The target was the spore coat protein from an Acholeplasmataceae bacterium.

Target sequence: MNDKELMNDLLATVKFNCDLFLNGTIESSTPDVREAFNASLFESLRIQDEIAKKLSERGWYQINLVEPAKVQQTEKKFANQSFS

Starting antibody Fv, numbered sequentially along each chain: VH: EVQLQQSGPELVKPGASVKISCKASGYTFTNHAMNWVKQSPEKSLEWIGEMQPDTGRATYNQNFKAKATLTVDQSSSTAYMQLKSLTSEDSAVYYCAREEWILNGGLFFLLSVWGTGTTVTVSS VL: DIQMTQSPASLSASVGATVTITCRTSENIGKSVAWYQQRQGKSPQLLVYAASKLADGVPSRFSGSGSGTQYSLKINSLQSEDVARYYCQHDSSLPFTFGGGTQLEIK

Predicted structure:
Amino acid sequence: MNDKELMNDLLATVKFNCDLFLNGTIESSTPDVREAFNASLFESLRIQDEIAKKLSERGWYQINLVEPAKVQQTEKKFANQSFS
Amino acid sequence: EVQLQQSGPELVKPGASVKISCKASGYTFTNHAMNWVKQSPEKSLEWIGEMQPDTGRATYNQNFKAKATLTVDQSSSTAYMQLKSLTSEDSAVYYCAREEWILNGGLFFLLSVWGTGTTVTVSS
Amino acid sequence: DIQMTQSPASLSASVGATVTITCRTSENIGKSVAWYQQRQGKSPQLLVYAASKLADGVPSRFSGSGSGTQYSLKINSLQSEDVARYYCQHDSSLPFTFGGGTQLEIK
């Protein structure tokens, strides 16, 4: 896997972590736990922004707003999987 | 071990072109970007650009966009830089350098392995 | 473009001394600094990346530090083989830019 592919996979992972930490912040009622999630959220957002900017400068930037057709394709693949 | 072997010295006349080669060994050529750097007495080290060998795409320092063309031959694991319309100010040592990156509290790029260098001398 | 102002331009010290080379940057670069050593007639070699991390095989007498707009390379217990030209370089954005270099000599 080349550097471009690795960095785009990394960016996707960091975006996913942003979603998890945002949800953890929203769902936490204990102040210390909520602050820990919030700190992790902002650190992940900083890293996401840095990766995205650096990929863009190099033309490694993925311009994919997720296309509706690609979403449907992915849903079809998982819907067709056998679990027996 | 990673090695970047560059072509030998060039003595050329003003207005000519030169094409410098950088043959890579010891790693998968398409996995890493290749950078080019100019070393001259008056400006020290200047980054020329970055070439992605898998796609053939290059990103240039604006100061070198009209001067340099970066290409690759994947089958021979060789990067090339062509310099055109040479003047005495293009007399320098030119290096290729392999780029690496590390994620550790931030995204960092480094030029971990440098080529052997190619001296270009533009004479009248 | 981010400017890298390296100082001093030249430096002379005795074997065993500690020396420090500095780079100031025109903007905050978030520790995106590498340091290179170039011995006479040789290609540059990476010493330090990410401001403070030693490249493989680099002696521990070399160290990097700094943050924001000011960064340093320190050489403890200077050795005769450390005679070289040293460059800082930022990797925060493109284009990469280099400091003007520091020539280190032994007294």
């Amino acid at each position: 896997m080349n550097d471009k592919e690795l960095m785009n996979d990394l960016l996707a992972t960091v975006k996913f972590n942003c979603d998890l930490f945002l949800n953890g912040t929203i769902e936490s009622s204990t102040p210390d736990v909520r602050e820990a999630f919030n700190a992790s959220l902002f650190e992940s957002l900083r890293i996401q922004d840095e990766i995205a900017k650096k990929l863009s400068e190099r033309g490694w930037y993925q311009i994919n707003l997720v296309e509706p057709a690609k979403v449907q394709q992915t849903e079809k693949k998982f819907a067709n999987q056998s679990f027996s | 071990e990673v090695q970047l072997q560059q072509s030998g010295p060039e003595l050329v006349k003003p207005g000519a072109s030169v094409k410098i080669s950088c043959k890579a060994s010891g790693y998968t050529f398409t996995n890493h970007a290749m950078n080019w750097v100019k070393q001259s007495p008056e400006k020290s080290l200047e980054w020329i650009g970055e070439m992605q060998p898998d796609t053939g795409r290059a990103t240039y320092n604006q100061n070198f966009k009209a001067k340099a063309t970066l290409t690759v031959d994947q089958s021979s694991s060789t990067a090339y830089m062509q310099l055109k319309s040479l003047t005495s100010e293009d007399s320098a040592v030119y290096y290729c350098a392999r780029e690496e990156w590390i994620l550790n509290g931030g995204l960092f790029f480094l030029l971990s392995v440098w080529g052997t260098g190619t001296t270009v001398t533009v004479s009248s | 473009d981010i400017q890298m102002t390296q100082s001093p331009a030249s430096l002379s010290a005795s074997v065993g001394a500690t020396v420090t080379i500095t780079c100031r940057t025109s903007e905050n670069i978030g520790k995106s600094v590498a340091w290179y050593q170039q011995r006479q007639g040789k290609s540059p070699q990476l010493l330090v990346y990410a401001a403070s991390k030693l490249a493989d095989g680099v002696p521990s007498r070399f160290s990097g530090s700094g943050s924001g707009t000011q960064y340093s390379l320190k050489i403890n217990s200077l050795q005769s083989e450390d005679v070289a030209r040293y460059y800082c370089q930022h990797d925060s954005s493109l284009p990469f830019t280099f400091g003007g270099g520091t020539q280190l000599e032994i007294k």

All structures and effects on binding described here were computed, and none was tested experimentally.

## Heavy-chain E100S

With heavy-chain E100S, the binder was predicted to bind more tightly. Neither glutamate nor serine at this CDR-H3 position touched the target consistently, so the contacts did not explain the gain. Removing a charge may have affected the loop indirectly. This variant became the template, the design on which further substitutions were made.

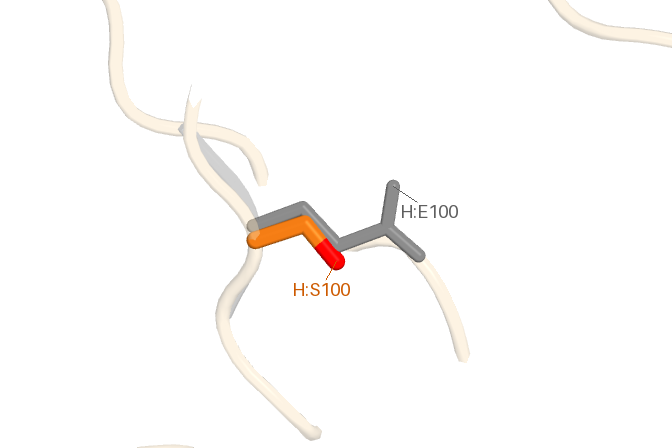
Heavy-chain E100S, with no target residue near enough to draw; close-ups show the old side chain in gray, the new one in orange and target residues in blue. In every panel, a dashed line is a polar contact in that particular model; the text follows the consensus of the predictions, so the two can differ.

## Heavy-chain T55I

Introducing heavy-chain T55I lowered the predicted affinity. This CDR-H2 position lay near target K4, but neither side chain made a lasting contact, leaving the cause unclear. The template kept threonine.

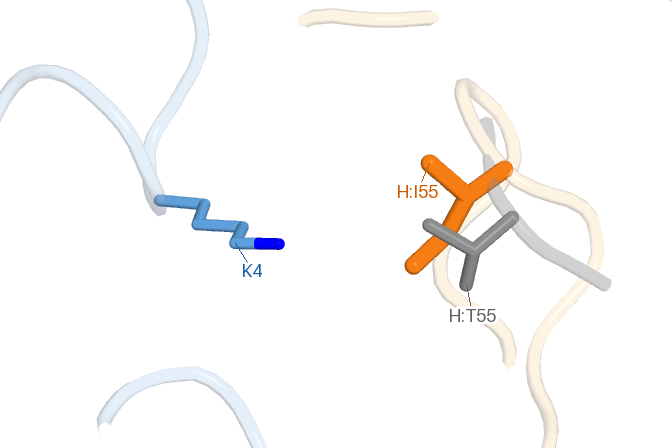
Heavy-chain T55I beside target K4.

## Light-chain L94V

The next substitution was light-chain L94V, and the outcome was a steep decline in predicted binding. In CDR-L3, L94 had packed against target E57 and R58, while its backbone hydrogen-bonded to E57. With valine, the binder could not be placed reliably on the target. Long charged side chains offer nonpolar stems for packing, and leucine's shape probably suited these two. Leucine stayed.

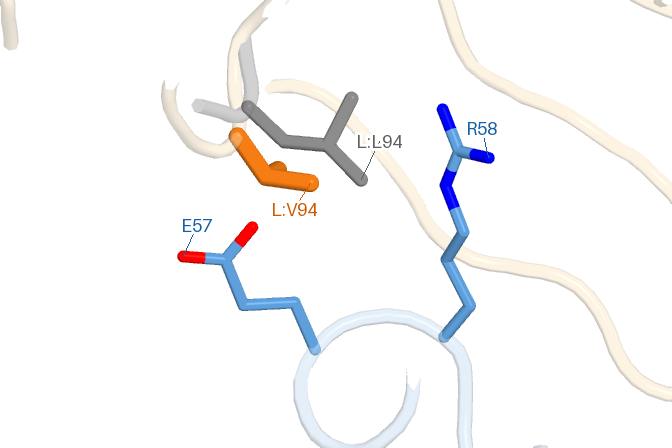
Light-chain L94V with target E57 and R58.

## Heavy-chain L107F and light-chain L94S

With heavy-chain L107F and light-chain L94S, modeled binding was far weaker. In CDR-H3, L107 had rested against target M7, I51 and K54, with backbone hydrogen bonds to E50 and K54. The variant added bulk there while shrinking the side chain facing target E57 and R58. No convincing complex emerged, so the effects could not be separated, and both substitutions were dropped.

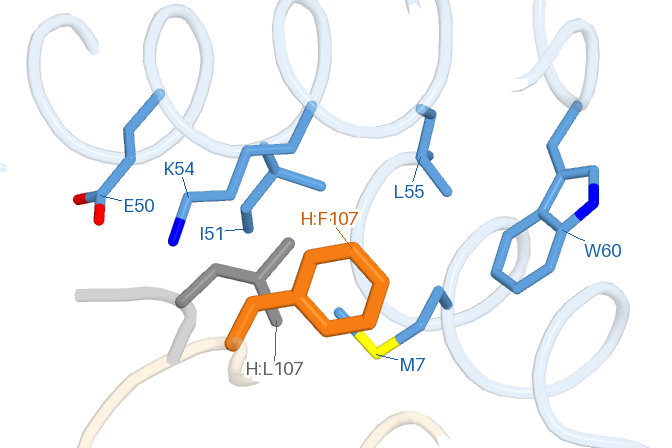
Heavy-chain L107F among target M7, E50, I51, K54, L55 and W60.

## Heavy-chain W101P

Introducing heavy-chain W101P left the predicted affinity about the same. The CDR-H3 tryptophan had hydrogen-bonded to target D3 and covered D3, L6, M7 and L10 along a helix. Proline reached only D3 and M7. Heavy-chain H32 gained packing against D3, while heavy-chain L107 and F109 lost theirs against M7. The large ring therefore seemed dispensable despite its broad footprint, but with no gain, the template was unchanged.

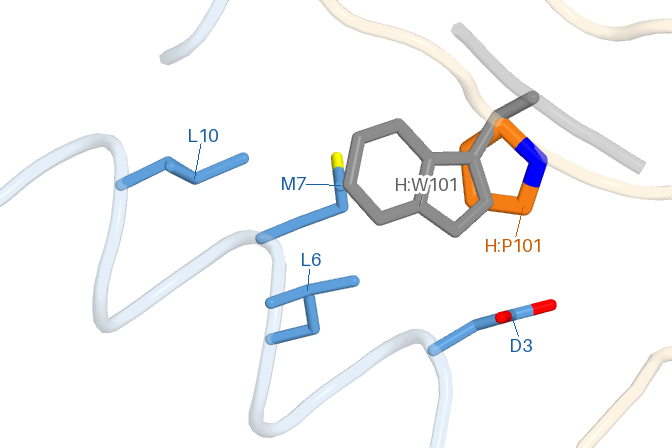
Heavy-chain W101P facing target D3, L6, M7 and L10.

## Heavy-chain G105Y and light-chain L94I

Heavy-chain G105Y and light-chain L94I were made together, and predicted binding fell sharply. The backbone of G105, in CDR-H3, had hydrogen-bonded to target R46, and L94 had lain against target E57 and R58. The variant had no dependable binding geometry. Tyrosine could have restricted the loop, or isoleucine could have fitted poorly. Neither was kept.

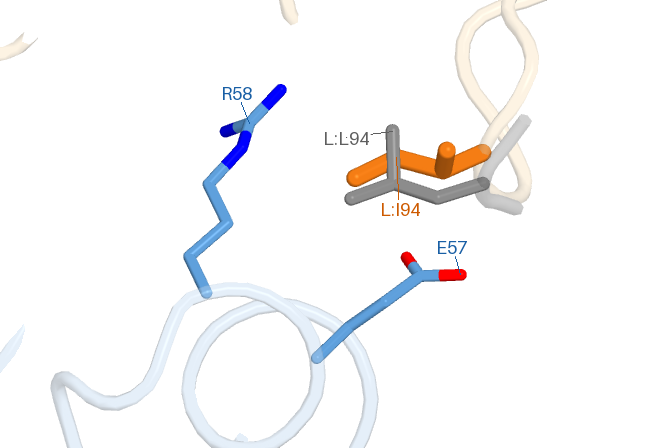
Light-chain L94I, paired here with heavy-chain G105Y, near target E57 and R58.

## Heavy-chain A33G and light-chain L94I

With heavy-chain A33G and light-chain L94I, the binder was expected to bind far less tightly, and again its placement was uncertain. A33, in CDR-H1, had made no stable target contact. The shared L94I was thus the likelier cause, although it was never tested alone. Like valine, isoleucine branches closer to the backbone than leucine, which may have spoiled the fit against target E57 and R58. The template stood.

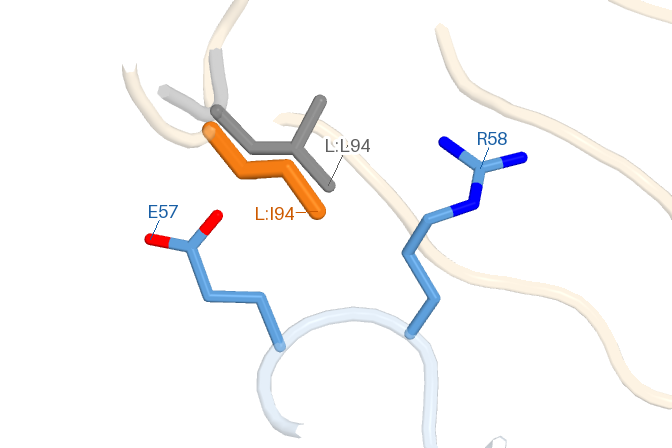
Light-chain L94I, paired here with heavy-chain A33G, near target E57 and R58.

## Heavy-chain R57W

Introducing heavy-chain R57W kept the computed affinity roughly level. At this CDR-H2 position, both arginine and tryptophan hydrogen-bonded to the backbone of target R58. Each side chain carries an NH donor, which suggested that donating a hydrogen bond could suffice without a positive charge. The template retained arginine.

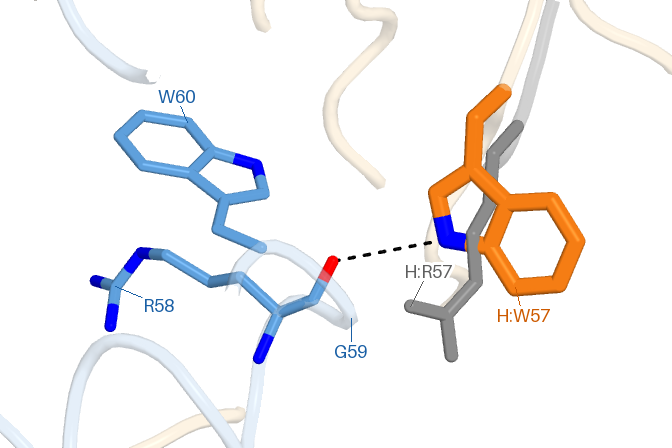
Heavy-chain R57W alongside target R58, G59 and W60.

## Heavy-chain F109G

Heavy-chain F109G came next, with a decline in predicted binding. The CDR-H3 phenylalanine had packed against target M7, K54 and R58, and glycine preserved none of this. Heavy-chain W101 picked up K54 and R58 but lost its packing on L6 and its hydrogen bond to D3. Heavy-chain D54 also lost its hydrogen bond to target N2. The ring apparently filled a nonpolar space that its neighbor could cover only at a cost, and it was retained.

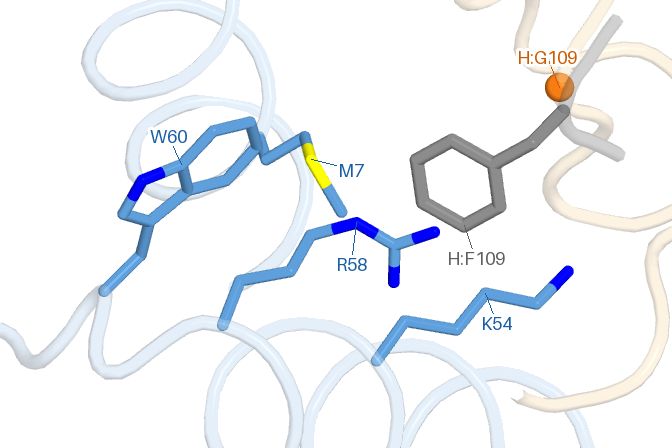
Heavy-chain F109G with target M7, K54, R58 and W60.

## Light-chain L94R

With light-chain L94R, predicted binding was much weaker. Arginine might have paired with target E57, but it would also have brought a positive charge next to target R58. No reliable arrangement of the complex was found. Together with the earlier variants, this suggested that the site preferred leucine's particular nonpolar shape, and the substitution was discarded.

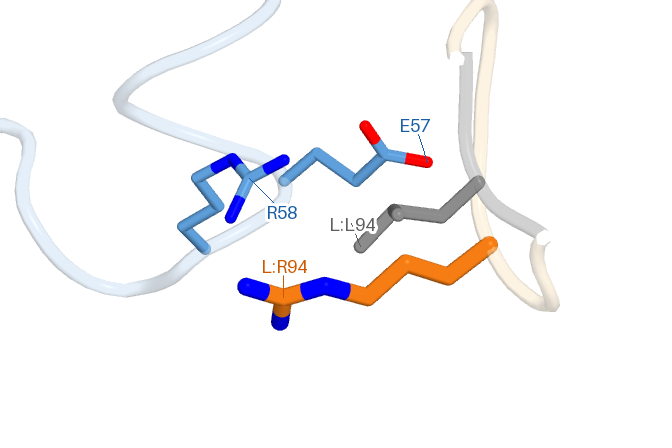
Light-chain L94R beside target E57 and R58.

## Heavy-chain L107D and light-chain S93Y

Introducing heavy-chain L107D and light-chain S93Y greatly lowered the predicted affinity. Aspartate kept neither leucine's packing on target M7, I51 and K54 nor its backbone hydrogen bonds. Heavy-chain W101 shifted from L6 toward K54 and R58, and the hydrogen bonds from heavy-chain W101 to D3 and heavy-chain D54 to N2 disappeared.

Light-chain position 93, in CDR-L3, only grazed target E57 before and after. Placing a charge against a largely nonpolar patch was therefore the more plausible cause, though it was not isolated. Neither substitution was carried forward.

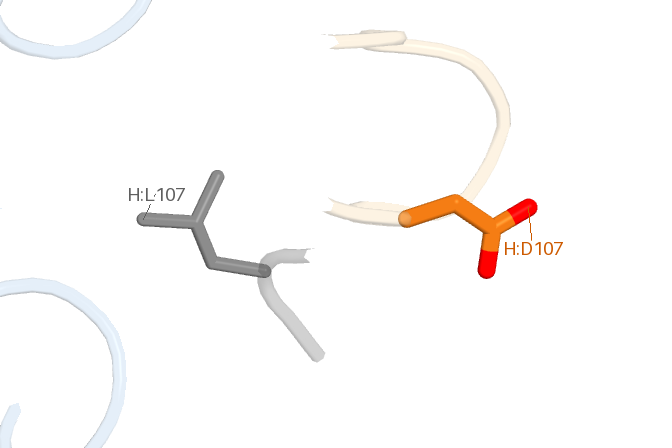
Heavy-chain L107D, with the old binder overlaid on the new pose and no target residue near enough to draw.

## Heavy-chain H32Y

The template then received heavy-chain H32Y, and modeled binding declined. The CDR-H1 histidine had hydrogen-bonded to target D3, whereas tyrosine merely brushed it. Tyrosine can also donate a hydrogen bond, but its longer reach probably put the donor in the wrong place for this carboxylate. Histidine stayed.

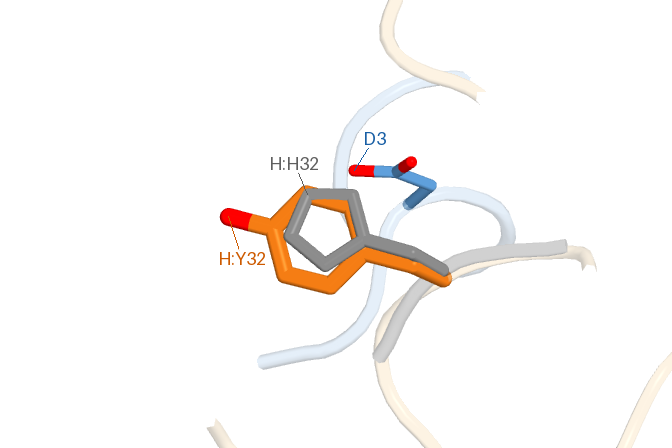
Heavy-chain H32Y next to target D3.

## Heavy-chain Q52M and W101L

With heavy-chain Q52M and W101L, the binder was predicted to bind more tightly. In CDR-H2, Q52 had packed on target W60 and hydrogen-bonded to it and to the R58 backbone. Methionine gave up those bonds but packed against N2, K4 and W60. L101 still covered target D3, L6 and M7, now bonding to D3 through its backbone, but did not reach L10.

Nearby, heavy-chain A33 met target W60, and heavy-chain D54 formed a salt bridge with K4, though it also approached the like-charged E5. Heavy-chain G105 lost its bond to target R46, and heavy-chain L107 lost its M7 packing and E50 bond. The new packing and salt bridge may have outweighed these losses, but neither substitution could be credited alone. Both entered the template.

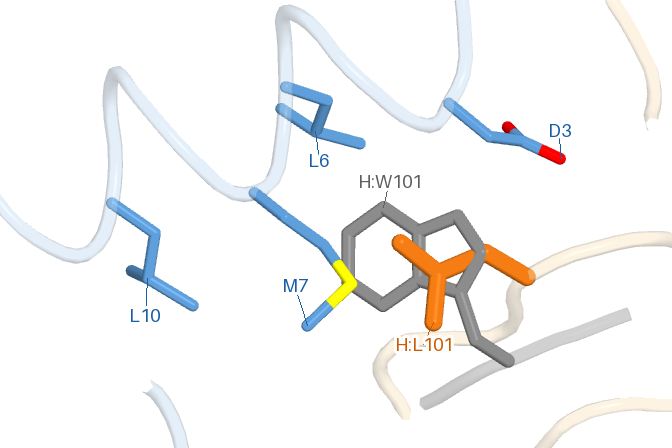
Heavy-chain W101L facing target D3, L6, M7 and L10.

## Heavy-chain L107I

Introducing heavy-chain L107I raised the predicted affinity. In the new template, leucine packed only against target K54. Isoleucine reached M7, E50 and K54, and heavy-chain F109 gained contact with target W60. Moving the branch point while staying nonpolar apparently fitted these helical surfaces better. This variant became the template.

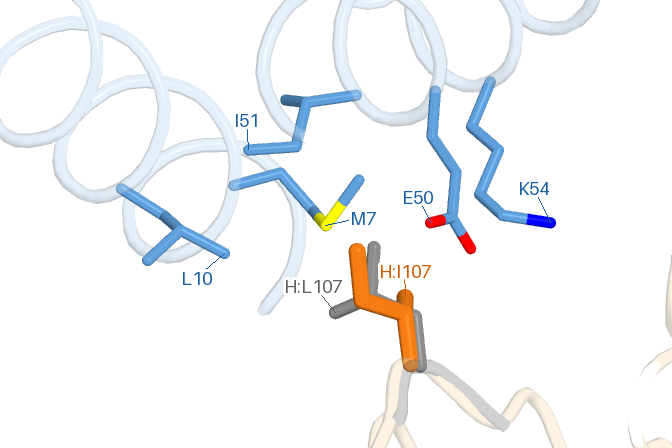
Heavy-chain L107I among target M7, L10, E50, I51 and K54.

## Heavy-chain F109Y

The substitution heavy-chain F109Y was made, and the outcome was a large decline in predicted binding. Phenylalanine had contacted target M7, K54, R58 and W60, but tyrosine kept only R58 and W60. Its hydroxyl may have been too bulky or too polar for the space. As with glycine, M7 and K54 packing was lost, suggesting a need for a close nonpolar fit. Phenylalanine stayed.

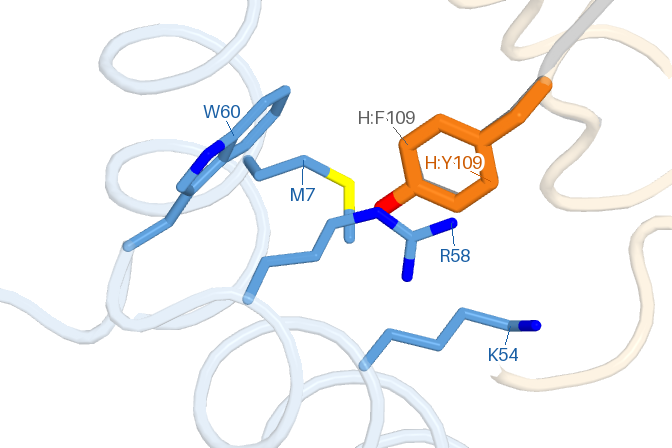
Heavy-chain F109Y with target M7, K54, R58 and W60.

## The resulting design

The best design carried heavy-chain E100S, Q52M, W101L and L107I, with the light chain unchanged. It was predicted to bind far better than the starting antibody, although its modeled interface was only moderately certain.

Final sequence: VH: EVQLQQSGPELVKPGASVKISCKASGYTFTNHAMNWVKQSPEKSLEWIGEMMPDTGRATYNQNFKAKATLTVDQSSSTAYMQLKSLTSEDSAVYYCARESLILNGGIFFLLSVWGTGTTVTVSS VL: DIQMTQSPASLSASVGATVTITCRTSENIGKSVAWYQQRQGKSPQLLVYAASKLADGVPSRFSGSGSGTQYSLKINSLQSEDVARYYCQHDSSLPFTFGGGTQLEIK

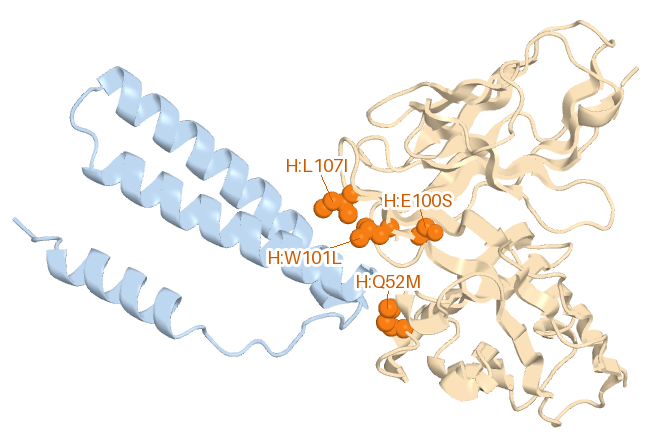
The final complex, with the target in pale blue, the binder in pale orange and side chains that differ from the start as orange spheres.

The predictions favored well-fitted nonpolar side chains against target M7 and the stems of K54, E57 and R58. That meant leucine at light-chain 94, phenylalanine at heavy-chain 109 and isoleucine at heavy-chain 107. Heavy-chain 101 was more tolerant. The best design used leucine there against target D3, L6 and M7, with heavy-chain M52 against N2, K4 and W60.

Around this packing, the favored model placed polar partners: heavy-chain H32 and the N31 backbone for target D3, heavy-chain D54 for N2 and K4, and heavy-chain E50 for R58. Heavy-chain 57 accepted either hydrogen-bond donor tried, and serine was preferred to glutamate at heavy-chain 100.

The predictions argued against replacing light-chain L94, removing or hydroxylating the ring of heavy-chain F109, and making heavy-chain H32Y or T55I. Less conclusively, they also disfavored a negative charge at heavy-chain 107.